# Side-chain swaps in a minibinder for ribosome-binding factor A

The target is ribosome-binding factor A from Campylobacterales.

Target sequence: MNPAHIKQLRTQSLLKELIPEAFAQMGNPVLHELIVLDVTLSKGRSDAKVYLDPMGLSPQEEQVMLGHLKKARIAIEEYIKNDQGWFRSPQLTFIFDRQLEQSNSIEALLAKVEQELHAKKD

Starting binder: GRREVLREAVEVKRGVIAIYAQAARIRAILRHPSPRARSINSKAVALARLQREFARVPYAPADGADARREKARRMRRALRKMRRLIRELQRLLA

Modelled complex:
Amino acid sequence: MNPAHIKQLRTQSLLKELIPEAFAQMGNPVLHELIVLDVTLSKGRSDAKVYLDPMGLSPQEEQVMLGHLKKARIAIEEYIKNDQGWFRSPQLTFIFDRQLEQSNSIEALLAKVEQELHAKKD
Amino acid sequence: GRREVLREAVEVKRGVIAIYAQAARIRAILRHPSPRARSINSKAVALARLQREFARVPYAPADGADARREKARRMRRALRKMRRLIRELQRLLA
């Protein structure tokens, strides 16, 4: 693993914690509801994909929430920049991750537990 | 034993379903700051991230016995953490 990849991973981990803080600082209280699942950076760290938990939102409600995020994006980026002392924030793209919801991470966990039990043979 | 682990996993799955059935109520509480909202938020984030983290860990059949045992320990620890978070969330939502 090269040094640039390590720095990318460290920055992604930092943003996973900092972006929820930025949400909490926004004046629009609907943003306080958001749960950040993961953050991935482009190679140059100029762009960040922010994966959010749908939390049972309908597709229509999800689009409304994305509208709120679009309105707040610049303020969220300014918070990140100022908090870290960076020249600029990565440009944020917000994505609701329905694959996690559809894949049901608990069922994946149960399958792994069941597979372990089979491998040990009661 | 092994049956205890499976029973705990089923309980965790049922608990997660119950929490997400209250998603709209959770969102409404989180909208307005309070000590209760902060506690709910902290636990909901932890639960969601833990589910995602362990759903993404591959369970490779070619792993050696030590690697398989370590993955099993991590999964059992995750189950206990999720069970605790679910109980705490249910208490906060009561």
């Amino acid at each position: 693993m090269n040094p640039a990849h390590i720095k990318q991973l460290r920055t992604q981990s930092l943003l996973k914690e900092l972006i929820p803080e930025a949400f909490a600082q926004m004046g629009n209280p609907v943003l306080h509801e958001l749960i950040v699942l993961d953050v991935t950076l482009s190679k140059g760290r100029s762009d960040a994909k922010v994966y959010l938990d749908p939390m049972g939102l309908s597709p229509q409600e999800e689009q409304v929430m994305l509208g709120h995020l679009k309105k707040a994006r610049i303020a969220i980026e300014e918070y990140i920049k100022n908090d870290q002392g960076w020249f600029r924030s990565p440009q944020l793209t917000f994505i609701f991750d329905r694959q996690l919801e559809q894949s049901n991470s608990i069922e994946a966990l149960l399958a792994k537990v069941e597979q372990e039990l089979h491998a040990k043979k009661d | 034993g092994r049956r205890e682990v499976l029973r705990e996993a089923v309980e965790v799955k049922r608990g997660v379903i119950a929490i997400y059935a209250q998603a709209a109520r959770i969102r409404a509480i989180l909208r307005h700051p309070s000590p209760r909202a902060r506690s709910i938020n902290s636990k909901a984030v932890a639960l969601a991230r833990l589910q995602r983290e362990f759903a993404r860990v591959p369970y490779a059949p070619a792993d050696g016995a030590d690697a398989r045992r370590e993955k099993a320990r991590r999964m059992r620890r995750a189950l206990r953490k999720m069970r605790r978070l679910i109980r705490e969330l249910q208490r906060l939502l009561a």

All structures and outcomes here come from comparing computed models, and none is measured.

## Round 1

The starting binder is the first reference. What do R52Q in helix 2 and R76L in helix 3 do?

Prediction: Computed binding goes down sharply, and the variant cannot be placed reliably. In the reference, binder Arg52 forms salt bridges with target Asp38 and Asp97, while binder Arg76 sits near the similarly charged target Lys120. Losing the bridges is the likelier cause, though neither swap is tested alone.

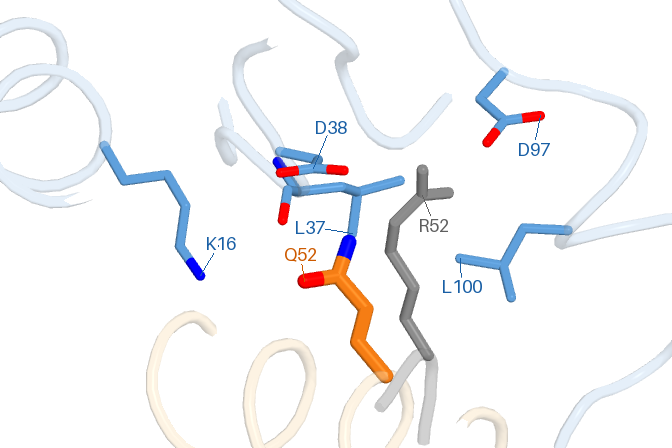
R52Q overlaid on the reference pose, with the old side chain gray, the new one orange and target residues, including Asp38 and Asp97, blue. Each close-up shows one of several predicted models, with close polar atoms joined by dashes; only those that persist from model to model count as bonds in the text.

## Round 2

How does the binder fare with R27E and R31W in helix 1?

Prediction: The predicted loss is large, with no dependable pose. Both original arginines contact target Glu33, Arg31 through a salt bridge. Removing their charges and adding an acid probably suits this site poorly.

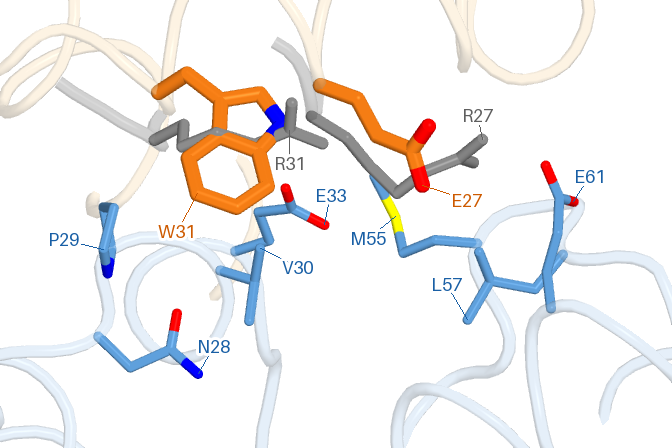
R27E and R31W on the reference pose, near target Pro29, Glu33 and Met55.

## Round 3

What follows from V45A in helix 2?

Prediction: The swap is predicted to improve binding greatly, and this variant becomes the reference. Valine rests against target Ile35, whereas alanine only grazes Ile35, Val36 and Leu37. The binder shifts: its Leu30 meets target Ile35, its Pro33 meets target His32, and its Asn41 hydrogen-bonds to the target Leu34 backbone. The smaller side chain seems to allow a better fit, despite lost salt bridges to target Glu17 and Asp38.

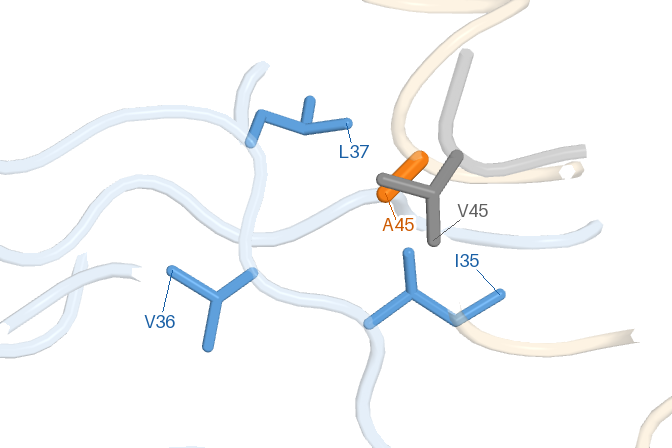
V45A beside target Ile35, Val36 and Leu37.

## Round 4

What is the effect of V12L in helix 1?

Prediction: Predicted binding is greatly reduced. Valine lightly touches target Ile106, but leucine finds no consistent partner. The pose moves and binder Tyr20 leaves target Met55, suggesting that extra bulk here disturbs how the helix sits.

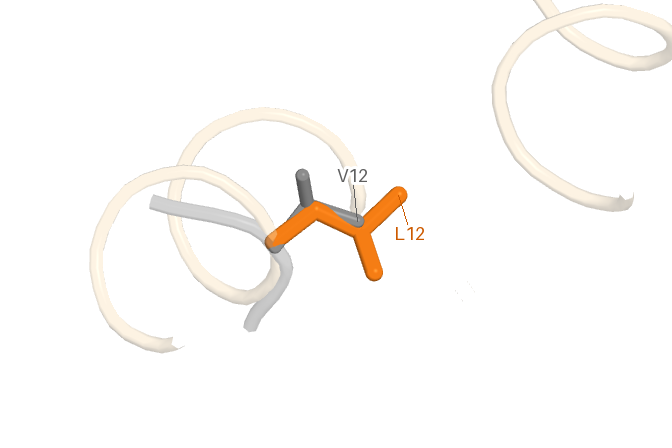
V12L, with the earlier binder overlaid on the new pose and no target residue near enough to draw.

## Round 5

What happens with R31I in helix 1 and R68Q in helix 3?

Prediction: Computed binding drops steeply, leaving the pose uncertain. Glutamine removes a positive charge near target Lys120, but isoleucine cannot keep the salt bridge to target Glu33. As in round 2, binder Arg31 may matter, though it never changes alone.

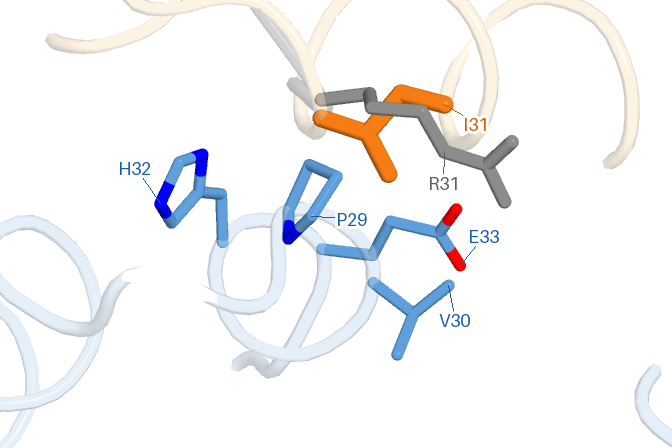
R31I on the reference pose, near target Pro29, His32 and Glu33.

## Round 6

How do A23G in helix 1 and A44L in helix 2 affect the design?

Prediction: The pair is predicted to impair binding. Glycine gives up most of alanine's contact with target Met55. Leucine reaches Met55 and presses on target Ile35, which binder Leu30 no longer does. Competition for this patch, or glycine's weak helix preference, could be responsible.

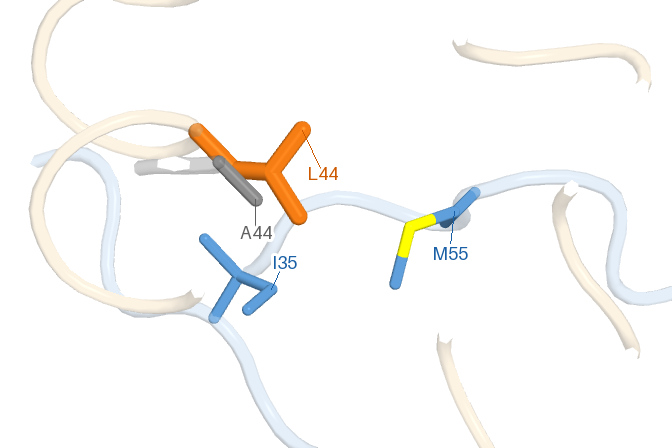
A44L beside target Ile35 and Met55.

## Round 7

What comes of R49M and F54M, both in helix 2?

Prediction: Predicted binding is essentially unchanged, and the reference stays. Binder Met49 loses arginine's hydrogen bonds to the target Val36 and Leu37 backbone, but also removes a like charge near target Lys16. Binder Met54 keeps contact with target Ile106 and loses Leu109. These effects may cancel.

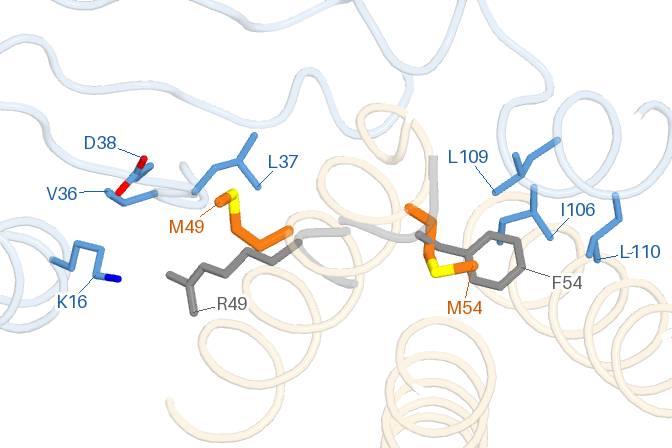
R49M and F54M with target Lys16, Leu37, Ile106 and Leu109.

## Round 8

What results from A23R in helix 1 with Y59D in helix 2?

Prediction: Computed binding goes down. Binder Tyr59 lies against target Lys112 and Gln115, while the shorter aspartate hardly reaches Lys112. Binder Arg23 touches target Met55 and Gly56, but nearby hydrogen bonds to target Asp53 and the Met55 backbone disappear. Either swap could contribute.

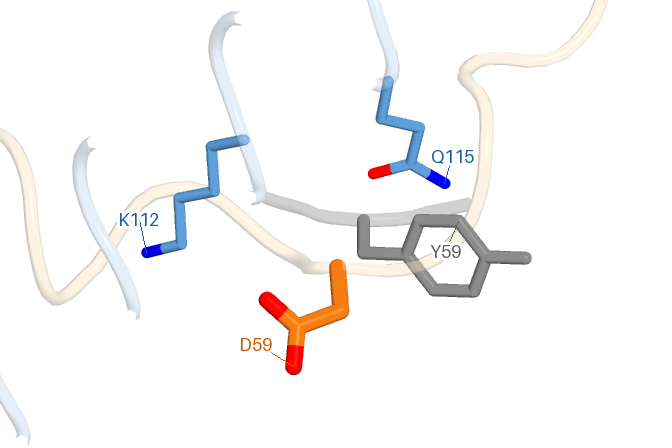
Y59D near target Lys112 and Gln115, with the earlier binder overlaid on the new pose.

## Round 9

How does A9Q in helix 1 compare with the reference?

Prediction: It brings a large predicted loss, and no trustworthy pose emerges. Alanine just brushes target Ile106 and Leu110. A longer, polar side chain probably fits badly against this hydrophobic surface.

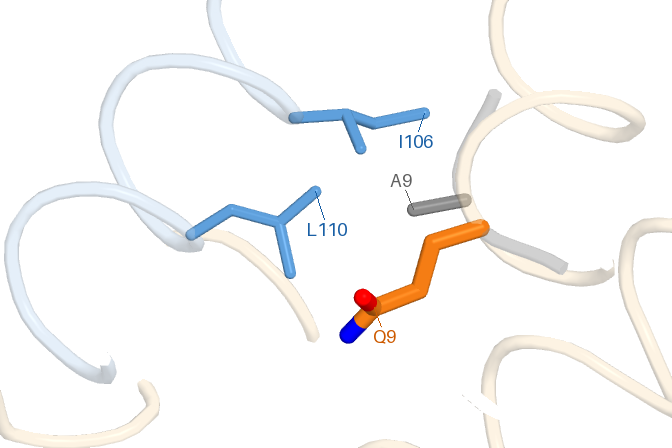
A9Q on the reference pose, near target Ile106 and Leu110.

## Round 10

What do R2Y in helix 1 and R68E in helix 3 do together?

Prediction: They are predicted to impair binding severely, and the binder's placement becomes unreliable. Binder Arg2 originally contacts target Glu114 and Leu117, and binder Arg68 contacts target Leu117 and Lys120. An acid near that lysine looks helpful, so the contacts do not readily explain the result.

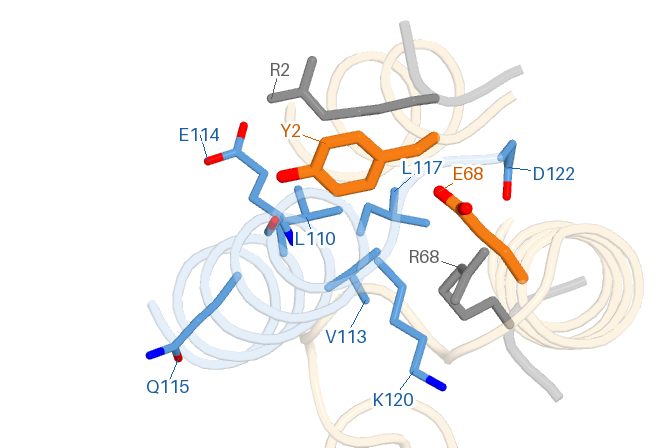
R2Y and R68E on the reference pose, near target Glu114, Leu117 and Lys120.

## Round 11

What is the outcome of I26M in helix 1 and A45I in helix 2?

Prediction: Predicted binding is much reduced, without a credible pose. Binder Ile26 normally rests on target Met55, and binder Ala45 skims target Ile35 through Leu37. Crowding by isoleucine at position 45 would agree with round 3, though I26M may also contribute.

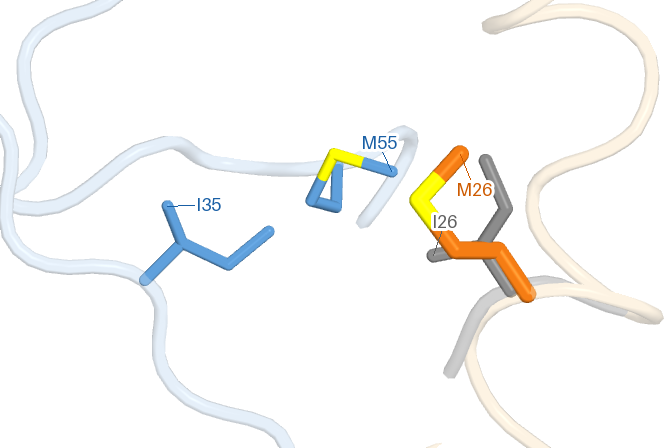
I26M on the reference pose, near target Ile35 and Met55.

## Round 12

What does Y59R in helix 2 do?

Prediction: Computed binding falls sharply, and the pose is unresolved. Tyrosine offers a neutral ring to target Lys112 and Gln115. Arginine may sacrifice that packing and repel the lysine. Since the aspartate variant also fares worse, the ring plausibly matters more than charge.

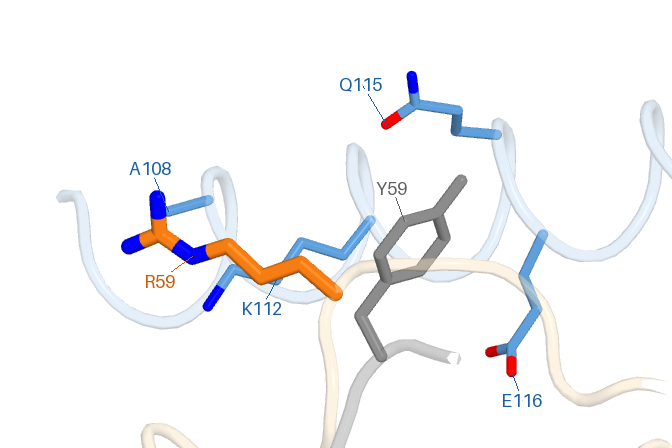
Y59R on the reference pose, near target Lys112 and Gln115.

## Round 13

How does the design respond to A62E in a binder loop?

Prediction: Predicted binding is about the same, so the swap is not kept. Neither side chain makes lasting contact with the target, which probably explains the tolerance.

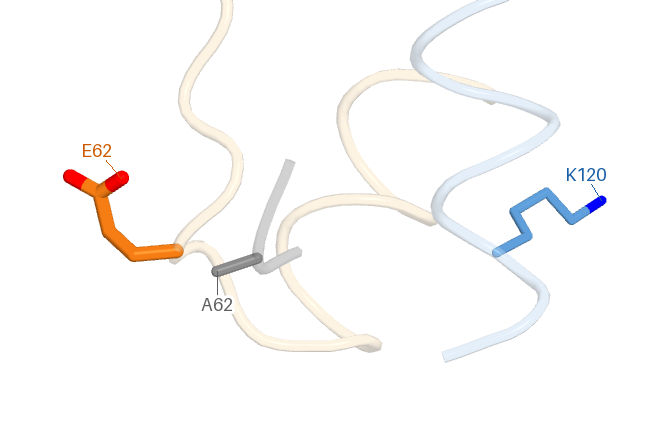
A62E with target Lys120.

## Round 14

What happens when helix 2 carries A48F and P58F?

Prediction: Computed binding goes up, and both swaps enter the reference. The original residues scarcely reach the target. In a shifted pose, binder Phe48 meets target Leu37, Asp53 and Met55, while binder Phe58 meets target Leu109, Lys112 and Val113. The rings appear to fill available space, though their separate contributions are unknown.

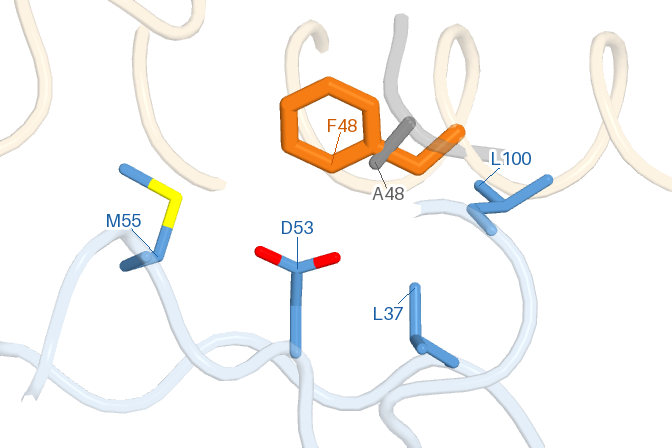
A48F with target Leu37, Asp53, Met55 and Leu100.

## Round 15

What follows from K13L and Y20R in helix 1?

Prediction: The pair gives a predicted gain and joins the reference. Binder Lys13 touches target Ile106 and hydrogen-bonds to the Asn104 backbone, whereas leucine nestles among target Ile106, Leu109 and Leu110. Binder position 20 trades packing against target Met55 for a salt bridge to Asp53, and binder Arg14 gains one to target Glu114. Both swaps seem chemically well matched, but neither is isolated.

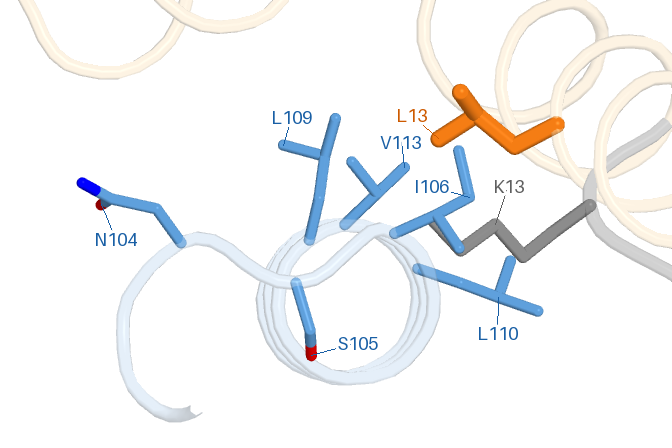
K13L with target Asn104, Ile106, Leu109 and Leu110.

## Round 16

How does the binder fare with R20F in helix 1 and Q51M in helix 2?

Prediction: Predicted binding is strongly reduced, so the reference stands. Phenylalanine loses the salt bridge to target Asp53 and finds no stable contact. Methionine keeps glutamine's contact with target Ile106 and adds Leu100, but binder Leu13 and Val16 both leave Ile106. The missing bridge and disturbed packing may outweigh the addition.

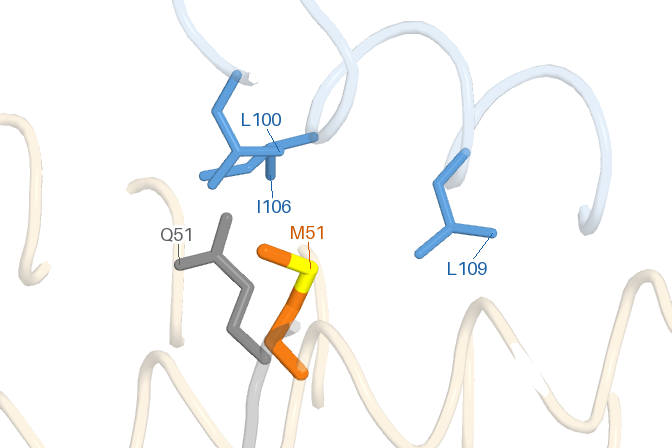
Q51M with target Leu100, Ile106 and Leu109.

## What this target wants from a binder

The best design carries K13L, Y20R, V45A, A48F and P58F, and its predicted binding is greatly improved over the start.

Final sequence: GRREVLREAVEVLRGVIAIRAQAARIRAILRHPSPRARSINSKAAALFRLQREFARVFYAPADGADARREKARRMRRALRKMRRLIRELQRLLA

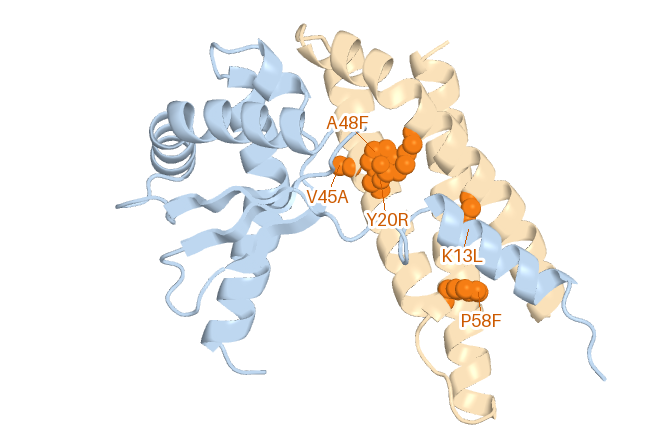
The final complex, with the target pale blue, the binder pale orange and side chains that differ from the start as orange spheres.

The predictions favor nonpolar side chains along the target helix bearing Ile106, Leu109, Leu110 and Val113, supplied by binder Leu6, Val10, Leu13, Val16, Phe54, Phe58 and Tyr59. Binder Ala23, Ile26 and Phe48 similarly cover target Met55.

They also favor arginines facing the target's acids: binder Arg20 and Arg52 at target Asp53, Arg52 also at Asp97, and binder Arg27 and Arg31 at target Glu33.

Small size appears valuable at binder position 45, where alanine gives the only predicted gain traced to a single swap. The models disfavor glutamine at binder position 9, leucine at 12 and arginine at 59. Less certainly, because those swaps come in pairs, they argue against removing the arginines that form these salt bridges.